The target is a catalase-related domain-containing protein from Xanthobacter autotrophicus, possibly a single domain of it: MSASDAERYNHRIGNDDFSQPRALFELFDAGQRARLYANLAAGMYGIPQEIADRQIALFTQVHPEYGAGVRAALEHETRQKAAETAQQQKMPGGPVAAE

The starting binder is a nanobody of 113 residues: QVQLQESGGGLVQPGGSLRLSCAASGTTISSNTMGWYRQAPGKERELVASILSDGTTYYAESVEGRFTISRDNVKNTLYLQMNSLKPEDTAMYYCRDYVTDSWGQGTQVTVSS

The predicted pose of the binder on its target:
């Protein structure tokens, strides 16, 4: 029901695959955008780099800041997790978290 | 057209401080997602800190609590305040504008006694 209305509205704006997602993103305030980036980064953590890059490229086509925000959040999450794992592996006799 | 120019690098003793600057032209960085990366010889470039359009900041664990990313919208300049510097922080530091996918040429930071 609502998906059909969204598609008709998108076609009315000029048949641009990115125009409706762009309009929605532009309505978000800063807190909504930050939560969006964090949620996407959490769901994308651990996927192959090539897939992450393609997904981020699509977000960038929606809006440059959308792609930029997701990339920054994902790079932070990935580096944080990698650093935690490397530190645990370097500690002799220390417990290793099962993942 | 878009240019990012880093400065403020140099030689500093362990425990010292430096403030890196990244002056931008051809773009307005006041609300762009921006980042600082570093690359030591023989190592891959790594994210050090980033700041999103809404001011949210991220830091690599190795620098958290010691480094602070910020920006001055009037001067169109990104900063990295680096305190309690360690020899491990020695690297070429690069500024990135994620929105324009632009990089600076880098500024060298060397931490050595």
């Amino acid at each position: 029901m609502s998906a059909s209305d969204a598609e008709r509205y998108n076609h009315r704006i000029g048949n641009d695959d990115f125009s409706q997602p762009r309009a929605l993103f532009e309505l978000f305030d800063a807190g909504q955008r930050a939560r969006l980036y964090a949620n996407l980064a959490a769901g994308m953590y651990g996927i192959p780099q090539e897939i992450a890059d393609r997904q981020i490229a699509l977000f960038t086509q929606v809006h440059p800041e959308y792609g930029a925000g997701v990339r920054a959040a994902l790079e932070h999450e990935t580096r944080q997790k990698a650093a935690e794992t490397a530190q645990q592996q370097k500690m002799p006799g220390g417990p290793v978290a099962a993942e | 057209q878009v240019q990012l120019q880093e400065s403020g690098g140099g030689l500093v003793q362990p425990g010292g401080s430096l403030r890196l600057s990244c002056a931008a032209s051809g773009t307005t960085i006041s609300s762009n997602t921006m980042g600082w990366y570093r690359q030591a010889p023989g190592k891959e470039r790594e994210l050090v800190a980033s700041i999103l359009s809404d001011g949210t900041t991220y830091y690599a664990e190795s620098v958290e609590g010691r480094f602070t990313i910020s920006r001055d919208n009037v001067k169109n300049t990104l900063y990295l305040q680096m305190n309690s510097l360690k020899p491990e922080d020695t690297a070429m530091y690069y500024c990135r504008d994620y929105v324009t996918d632009s990089w600076g040429q880098g500024t060298q930071v060397t931490v050595s006694s």

The site is helical. Ala30, Ala34 and Tyr37 of the target form one part, and the stretch from Pro64 to Gln80 forms the other, where small residues (Ala68, Gly69, Ala72, Ala73) lie among Glu65, Arg71, Glu75, His76 and Arg79. Numbering runs sequentially along each chain, without an antibody scheme.

Every structure and outcome here is computed, and none is measured. Each variant is compared with the baseline, the best design up to that point.

## Tyr98→Trp

In the binder's CDR3, Tyr98 packs on target Ala68, Arg71 and Ala72 and hydrogen-bonds to Glu75. With tryptophan there, the variant scores below the baseline. It has no reliable pose, perhaps because the larger ring fits poorly against the helix.

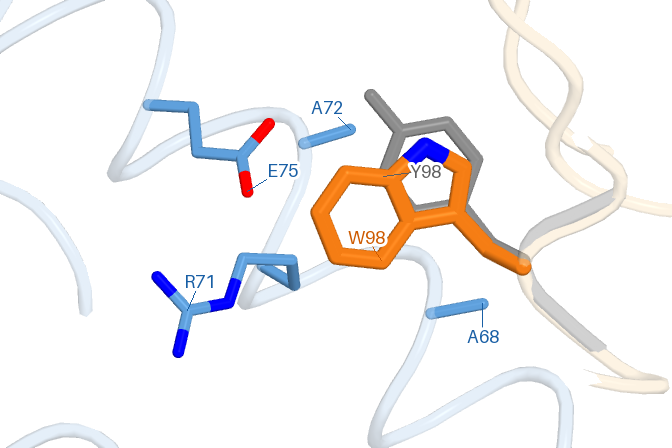
Tyr98→Trp laid onto the baseline pose near Ala68, Arg71, Ala72 and Glu75, with the old side chain gray, the new one orange and target residues blue. Throughout, dashed lines are the polar contacts of just the one model drawn; a bond that most other predictions lack is treated as absent in the text.

## Ser50→Leu

Ser50, in CDR2, only grazes target Ala72. The leucine variant is predicted to bind more weakly, and its placement is uncertain. There may be too little room here for a side chain that long.

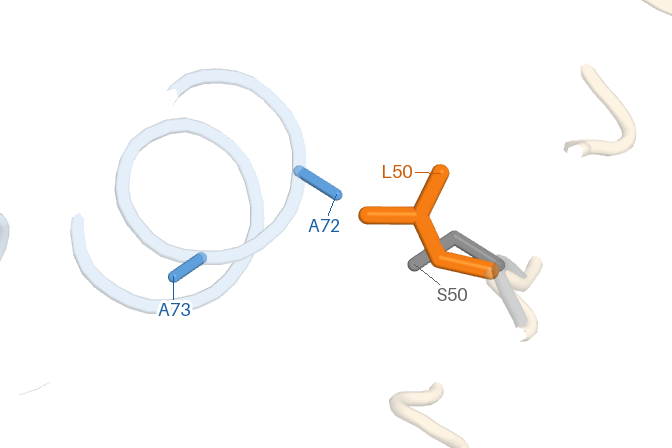
Ser50→Leu on the baseline pose, near target Ala72 and Ala73.

## Ser53→Tyr

Ser53 of CDR2 rests against target Glu65 and hydrogen-bonds to it. The swap to tyrosine is expected to reduce affinity. No convincing complex emerges. Tyrosine keeps a hydroxyl, but probably holds it too far out to serve the same partner.

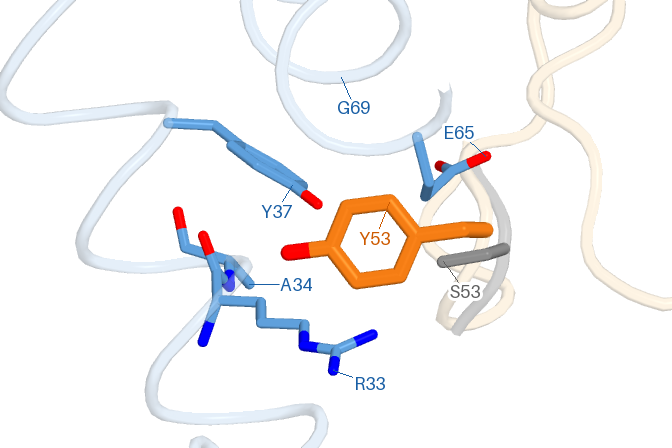
Ser53→Tyr on the baseline pose, near target Tyr37, Glu65 and Gly69.

## Asn32→Lys, Ser50→Thr and Asp54→Ala

Asn32 in CDR1 brushes target Glu65, while in CDR2 Ser50 brushes Ala72 and Asp54 packs on Ala30. Together the three swaps score above the starting design, and this variant becomes the baseline.

The new residues make much the same contacts, so the structure does not explain the gain. Alanine may suit a nonpolar neighbor better than aspartate does, and lysine may complement Glu65, but no swap can be credited alone.

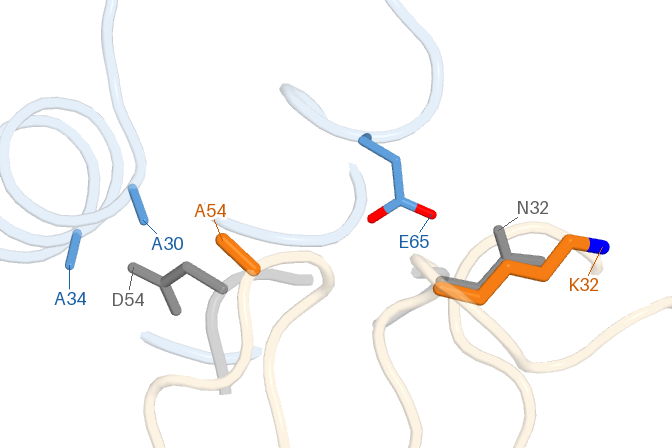
Asp54→Ala and Asn32→Lys, with target Ala30, Ala34 and Glu65.

## Ala54→Leu and Tyr98→Arg

Binder Ala54 sits on target Ala30, and Tyr98 covers Ala68, Arg71 and Ala72. This variant is expected to be a much weaker binder, and it cannot be placed with confidence. Leucine could crowd Ala30, or the new arginine could be repelled by Arg71.

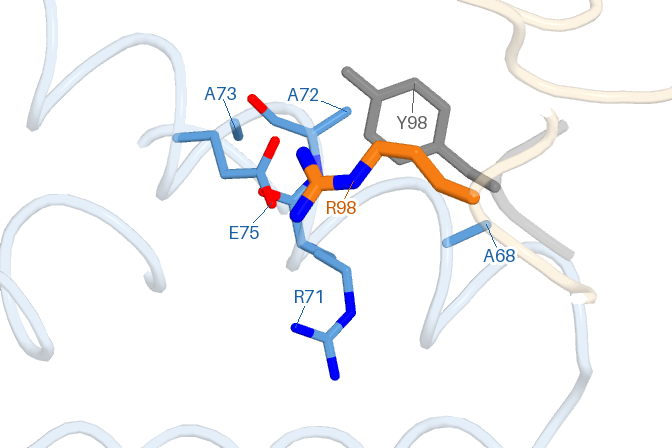
Tyr98→Arg on the baseline pose, near target Ala68, Arg71 and Glu75.

## Tyr58→Trp

Tyr58 of CDR2 lies across target Ala72, Ala73 and His76. Tryptophan is predicted to bind more tightly here and is carried forward.

The indole keeps Ala73 and His76 and exchanges Ala72 for Ala34, so it spans both parts of the site. Alanines leave a shallow, nonpolar surface that a broad ring can cover, which is the likely benefit. Binder Leu52 also reaches Ala34, and Ser62 hydrogen-bonds to target Arg79, although binder Arg38 now sits near that like charge.

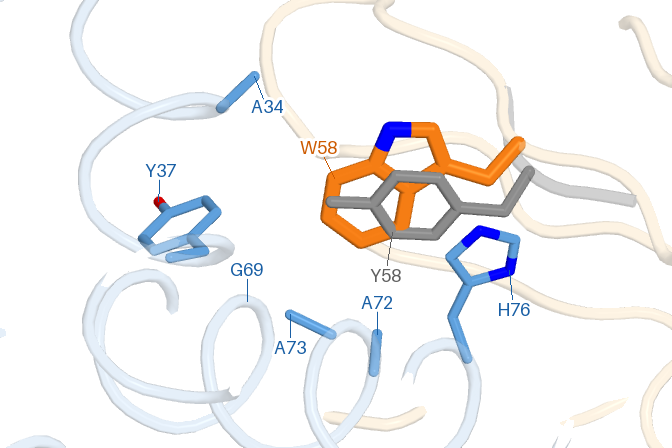
Tyr58→Trp, with target Ala34, Ala72, Ala73 and His76.

## Thr33→His, Thr50→Lys and Trp58→Val

Thr33 in CDR1 hydrogen-bonds to target Glu65 through both backbone and side chain. Binder Thr50 grazes Ala72, and Trp58 packs on Ala34, Ala73 and His76. The combination scores far below the baseline and yields no dependable pose. It enlarges two small residues and removes the broad ring, any of which could be responsible.

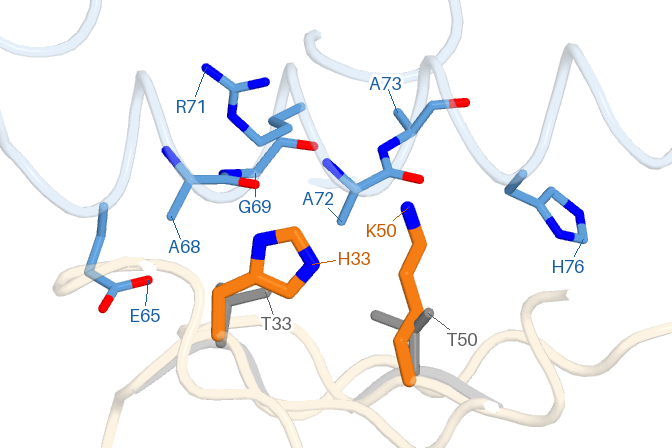
Thr33→His and Thr50→Lys on the baseline pose, near target Glu65, Ala68 and Ala72.

## Lys32→Leu

The binder's Lys32 makes only glancing contact with target Glu65. With leucine, predicted affinity is essentially unchanged, and the baseline keeps lysine. Leu32 has no consistent partner, while binder Ser53 recovers a hydrogen bond to Glu65 that the baseline lacks. A positive charge at position 32 seems to matter little.

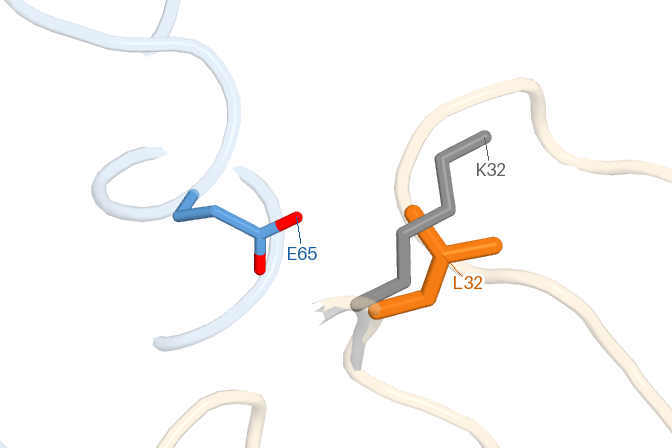
Lys32→Leu, with target Glu65.

## Tyr59→Phe and Val99→Asn

Tyr59 in CDR2 just reaches target His76, and Val99 in CDR3 packs on Pro64. The pair is expected to enhance affinity and joins the baseline.

Phe59 lightly touches His76 and Gln80, and Asn99 hydrogen-bonds to Glu65. Binder Ser53 also bonds to Glu65, while Thr33 gives up its backbone bond. An amide is a natural donor for a carboxylate, but the gain cannot be divided between the two swaps.

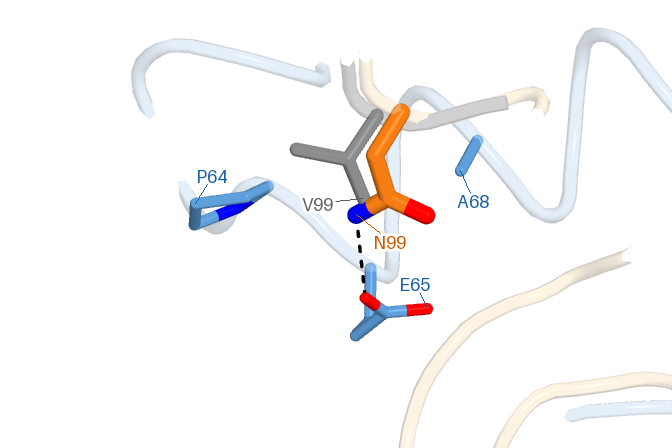
Val99→Asn, with target Pro64, Glu65 and Ala68.

## Lys32→His and Tyr98→Val

Binder Lys32 still skims target Glu65, and Tyr98 lies on Ala68, Arg71 and Ala72. The variant is expected to be a stronger binder, so both swaps are kept.

His32 makes no lasting contact, and Val98 retains Ala68 and Arg71. Around target Arg79, the binder sheds the unfavorable approach of Arg38, along with a backbone hydrogen bond from Leu47 and packing from Ala60. A compact residue at 98 may let the nanobody settle differently, though valine is not tested apart from histidine.

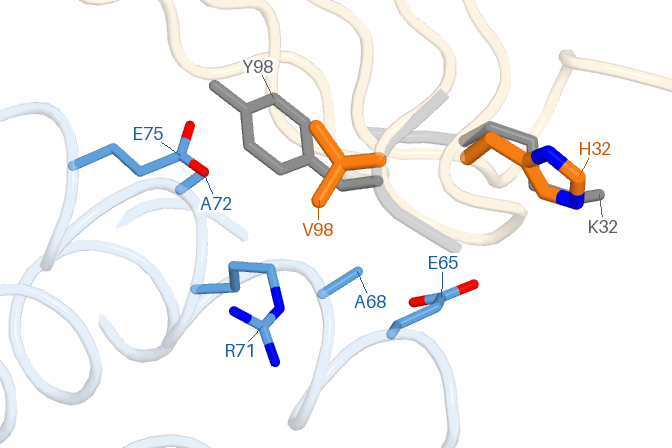
Tyr98→Val and Lys32→His, with target Glu65, Ala68 and Arg71.

## Thr33→Val

In this baseline, binder Thr33 packs on target Ala68. Valine has nearly the same shape, with a methyl in place of the hydroxyl. The variant is predicted to bind much more weakly.

Val33 still touches Ala68, but binder Ser53 loses its hydrogen bond to Glu65. The threonine hydroxyl may help organize the polar groups around that glutamate, which a methyl cannot do.

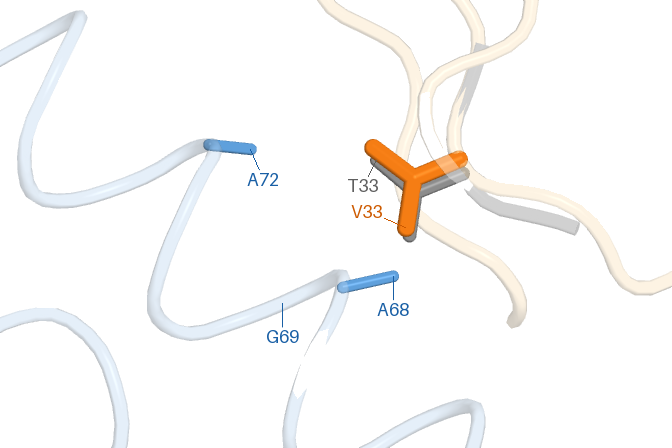
Thr33→Val, with target Ala68, Gly69 and Ala72.

## Ser53→Arg

Binder Ser53 packs against target Glu65 and donates a hydrogen bond to it. Arginine scores far below serine, leaving the complex poorly defined. Its charge complements the glutamate, but its length probably does not fit where serine sits so close.

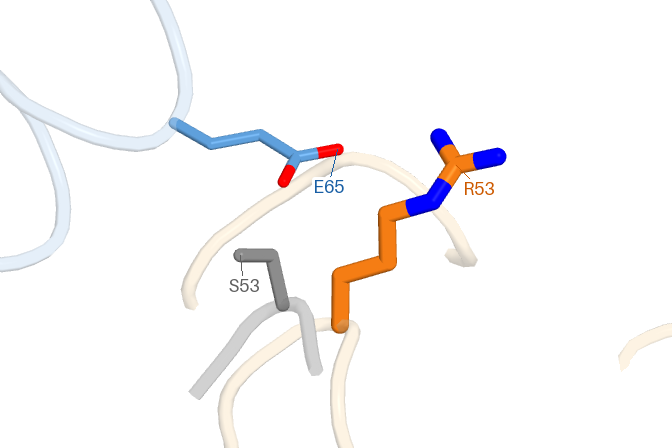
Ser53→Arg on the baseline pose, near target Glu65.

## Trp58→Tyr

The binder's Trp58 spans target Ala34, Ala73 and His76. Returning to tyrosine is expected to reduce affinity. The smaller ring holds Ala73 and His76 but misses Ala34, supporting the idea that tryptophan helps through its reach.

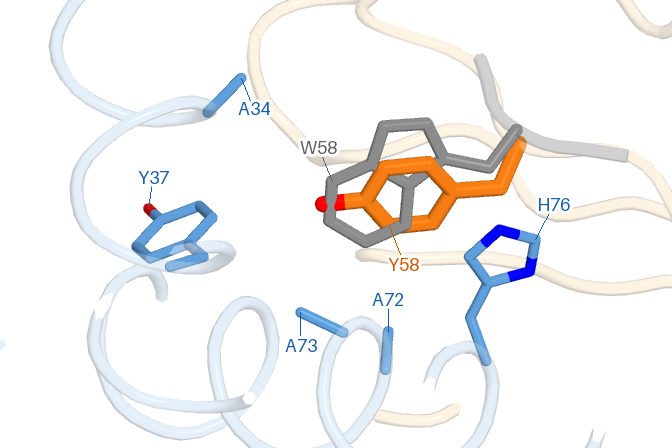
Trp58→Tyr, with target Ala34, Ala73 and His76.

## Ser31→Arg and Arg96→Phe

Ser31 in CDR1 is at the fringe of target Glu65. Arg96 in CDR3 forms a salt bridge with Glu75 while lying near the like charge of Arg71. This variant is expected to be a far weaker binder, with no trustworthy pose. Losing the salt bridge is a plausible cause, but Arg31 may contribute.

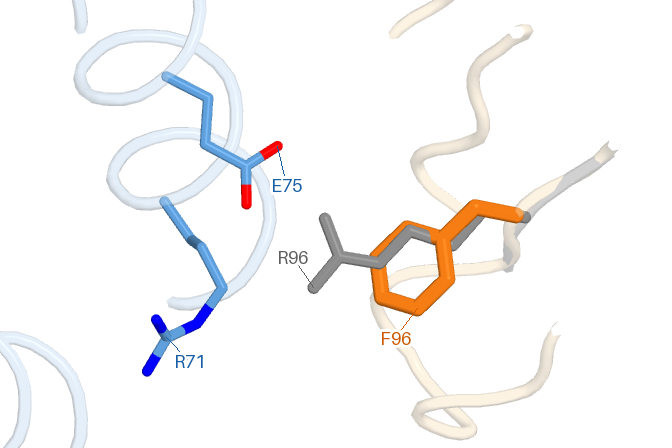
Arg96→Phe on the baseline pose, near target Arg71 and Glu75.

## Val98→Ile

Binder Val98 contacts target Ala68 and Arg71. Isoleucine scores about level with it, and valine stays. The extra carbon finds no new partner, so either branched residue appears to serve.

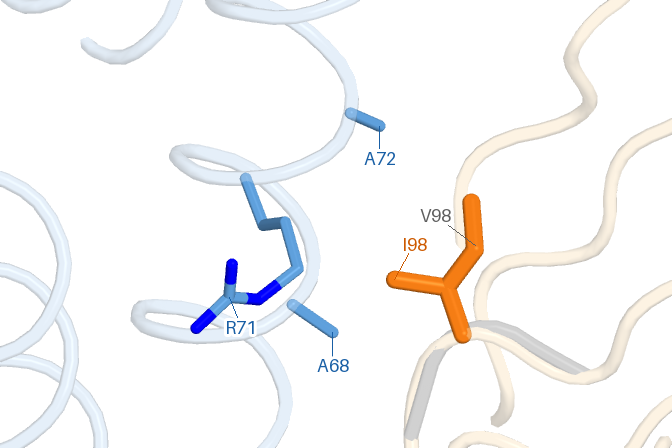
Val98→Ile, with target Ala68, Arg71 and Ala72.

## Ser53→Asp and Ala54→Val

These CDR2 neighbors meet different parts of the target, with Ser53 bonded to Glu65 and Ala54 packed on Ala30. Swapping both is expected to reduce affinity sharply, and the pose becomes uncertain. Aspartate would set a negative charge beside Glu65 where a donor was, and valine may add unwanted bulk.

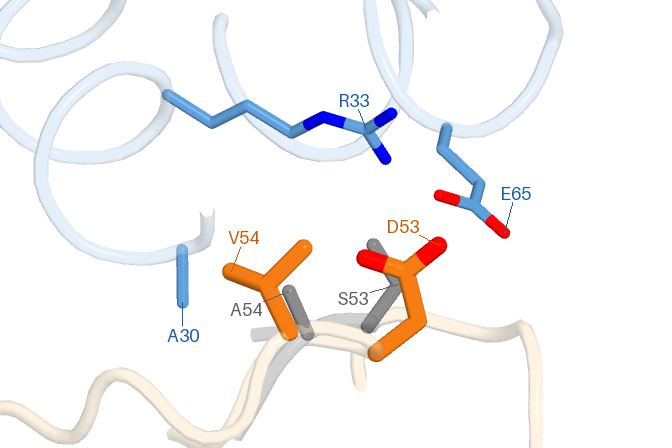
Ser53→Asp and Ala54→Val on the baseline pose, near target Ala30, Arg33 and Glu65.

## Ala54→Pro, Trp58→Tyr and Val98→Phe

Binder Ala54 touches target Ala30, Trp58 covers Ala34, Ala73 and His76, and Val98 meets Ala68 and Arg71. The variant scores far below the baseline.

Pro54 keeps Ala30 and Phe98 adds Ala72, but Tyr58 misses Ala34. Binder Leu47 also comes off His76, and Ser53 no longer packs on Glu65. Tyr58 alone costs less, so the rigid proline or the ring at 98 probably adds to the loss.

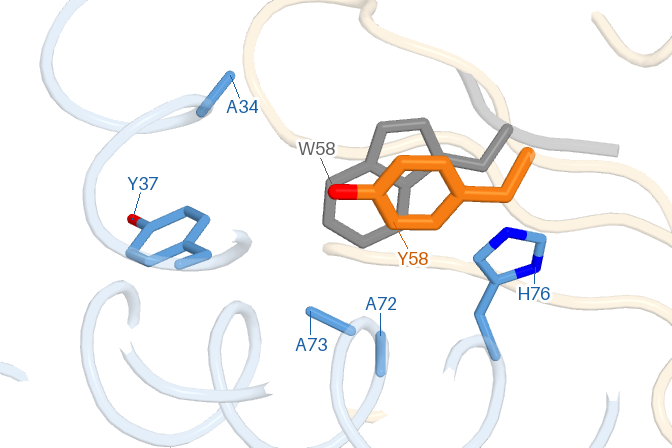
Trp58→Tyr, with target Ala34, Tyr37, Ala73 and His76.

## Ser53→Gly

Glycine removes the side chain with which binder Ser53 packs on and bonds to target Glu65. The variant is predicted to bind far more weakly and has no well-defined pose. Bulk cannot be the problem here, which suggests that the hydroxyl matters, though glycine may also loosen the loop.

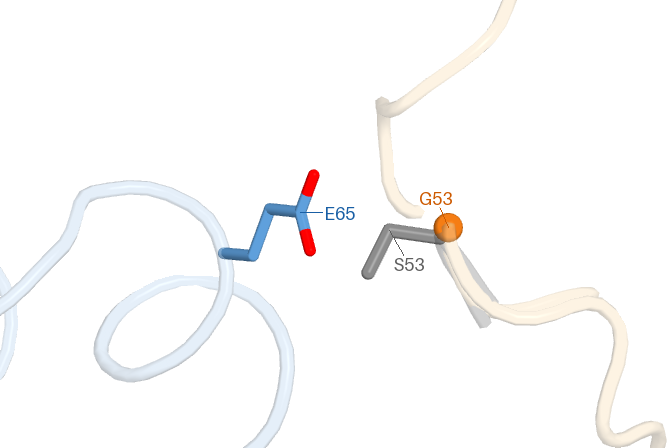
Ser53→Gly on the baseline pose, near target Glu65.

## Thr33→Ile and Trp58→Tyr

Binder Thr33 rests on target Ala68, and Trp58 on Ala34, Ala73 and His76. With both swapped, the design is expected to be a much weaker binder and cannot be positioned reliably. The drop exceeds that of Tyr58 alone, consistent with isoleucine, like valine, lacking a useful hydroxyl at 33.

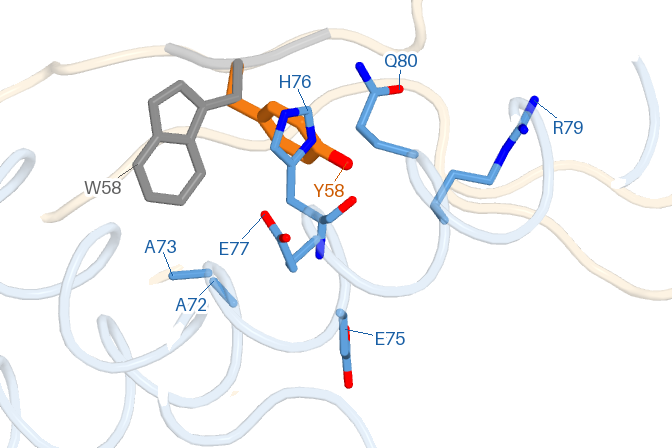
Trp58→Tyr on the baseline pose, near target Ala72, Ala73 and His76.

## The final design

The best design carries Asn32→His, Ser50→Thr, Asp54→Ala, Tyr58→Trp, Tyr59→Phe, Tyr98→Val and Val99→Asn. It scores far above the start, and its modelled interface is confident.

Its sequence is: QVQLQESGGGLVQPGGSLRLSCAASGTTISSHTMGWYRQAPGKERELVATILSAGTTWFAESVEGRFTISRDNVKNTLYLQMNSLKPEDTAMYYCRDVNTDSWGQGTQVTVSS

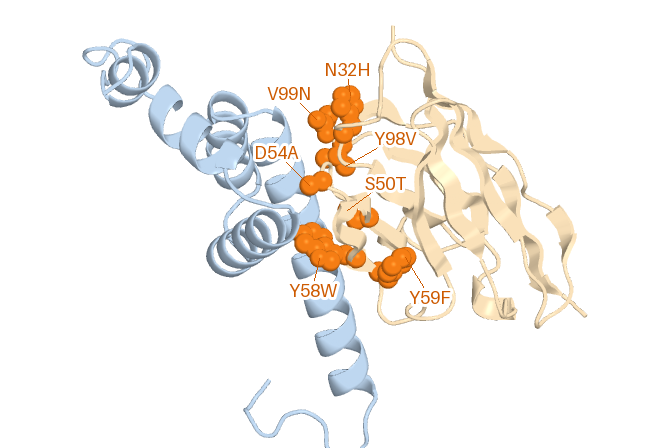
The final complex, with the target pale blue, the binder pale orange and side chains that differ from the start as orange spheres.

## What this target wants

The predictions favor a binder that covers the target's alanines and supplies partners for its charged residues. Tryptophan at binder position 58 is the best-supported gain, bridging Ala34 to Ala73 and His76. Binder Leu52, Ala54 and Thr56 extend that cover over target Ala30, Ala34 and Tyr37. At 98, valine or isoleucine suits Ala68 and Arg71.

Small hydroxyl residues are favored at two binder positions: Ser53, which bonds to Glu65, and Thr33, which packs on Ala68. Target Glu75 takes a salt bridge from Arg96 and a hydrogen bond from the binder's framework Tyr37. Framework Leu47 packs on Glu75 and His76, and Glu46 pairs with target Arg79. These framework contacts go untested, and Arg96 is changed only alongside another swap.

The predictions argue against replacing Ser53, whether with something larger or smaller, and against a purely nonpolar residue at 33. They also disfavor leucine at 50, tryptophan at 98 and a smaller ring at 58. Position 32, at the edge of the interface, appears to leave more freedom.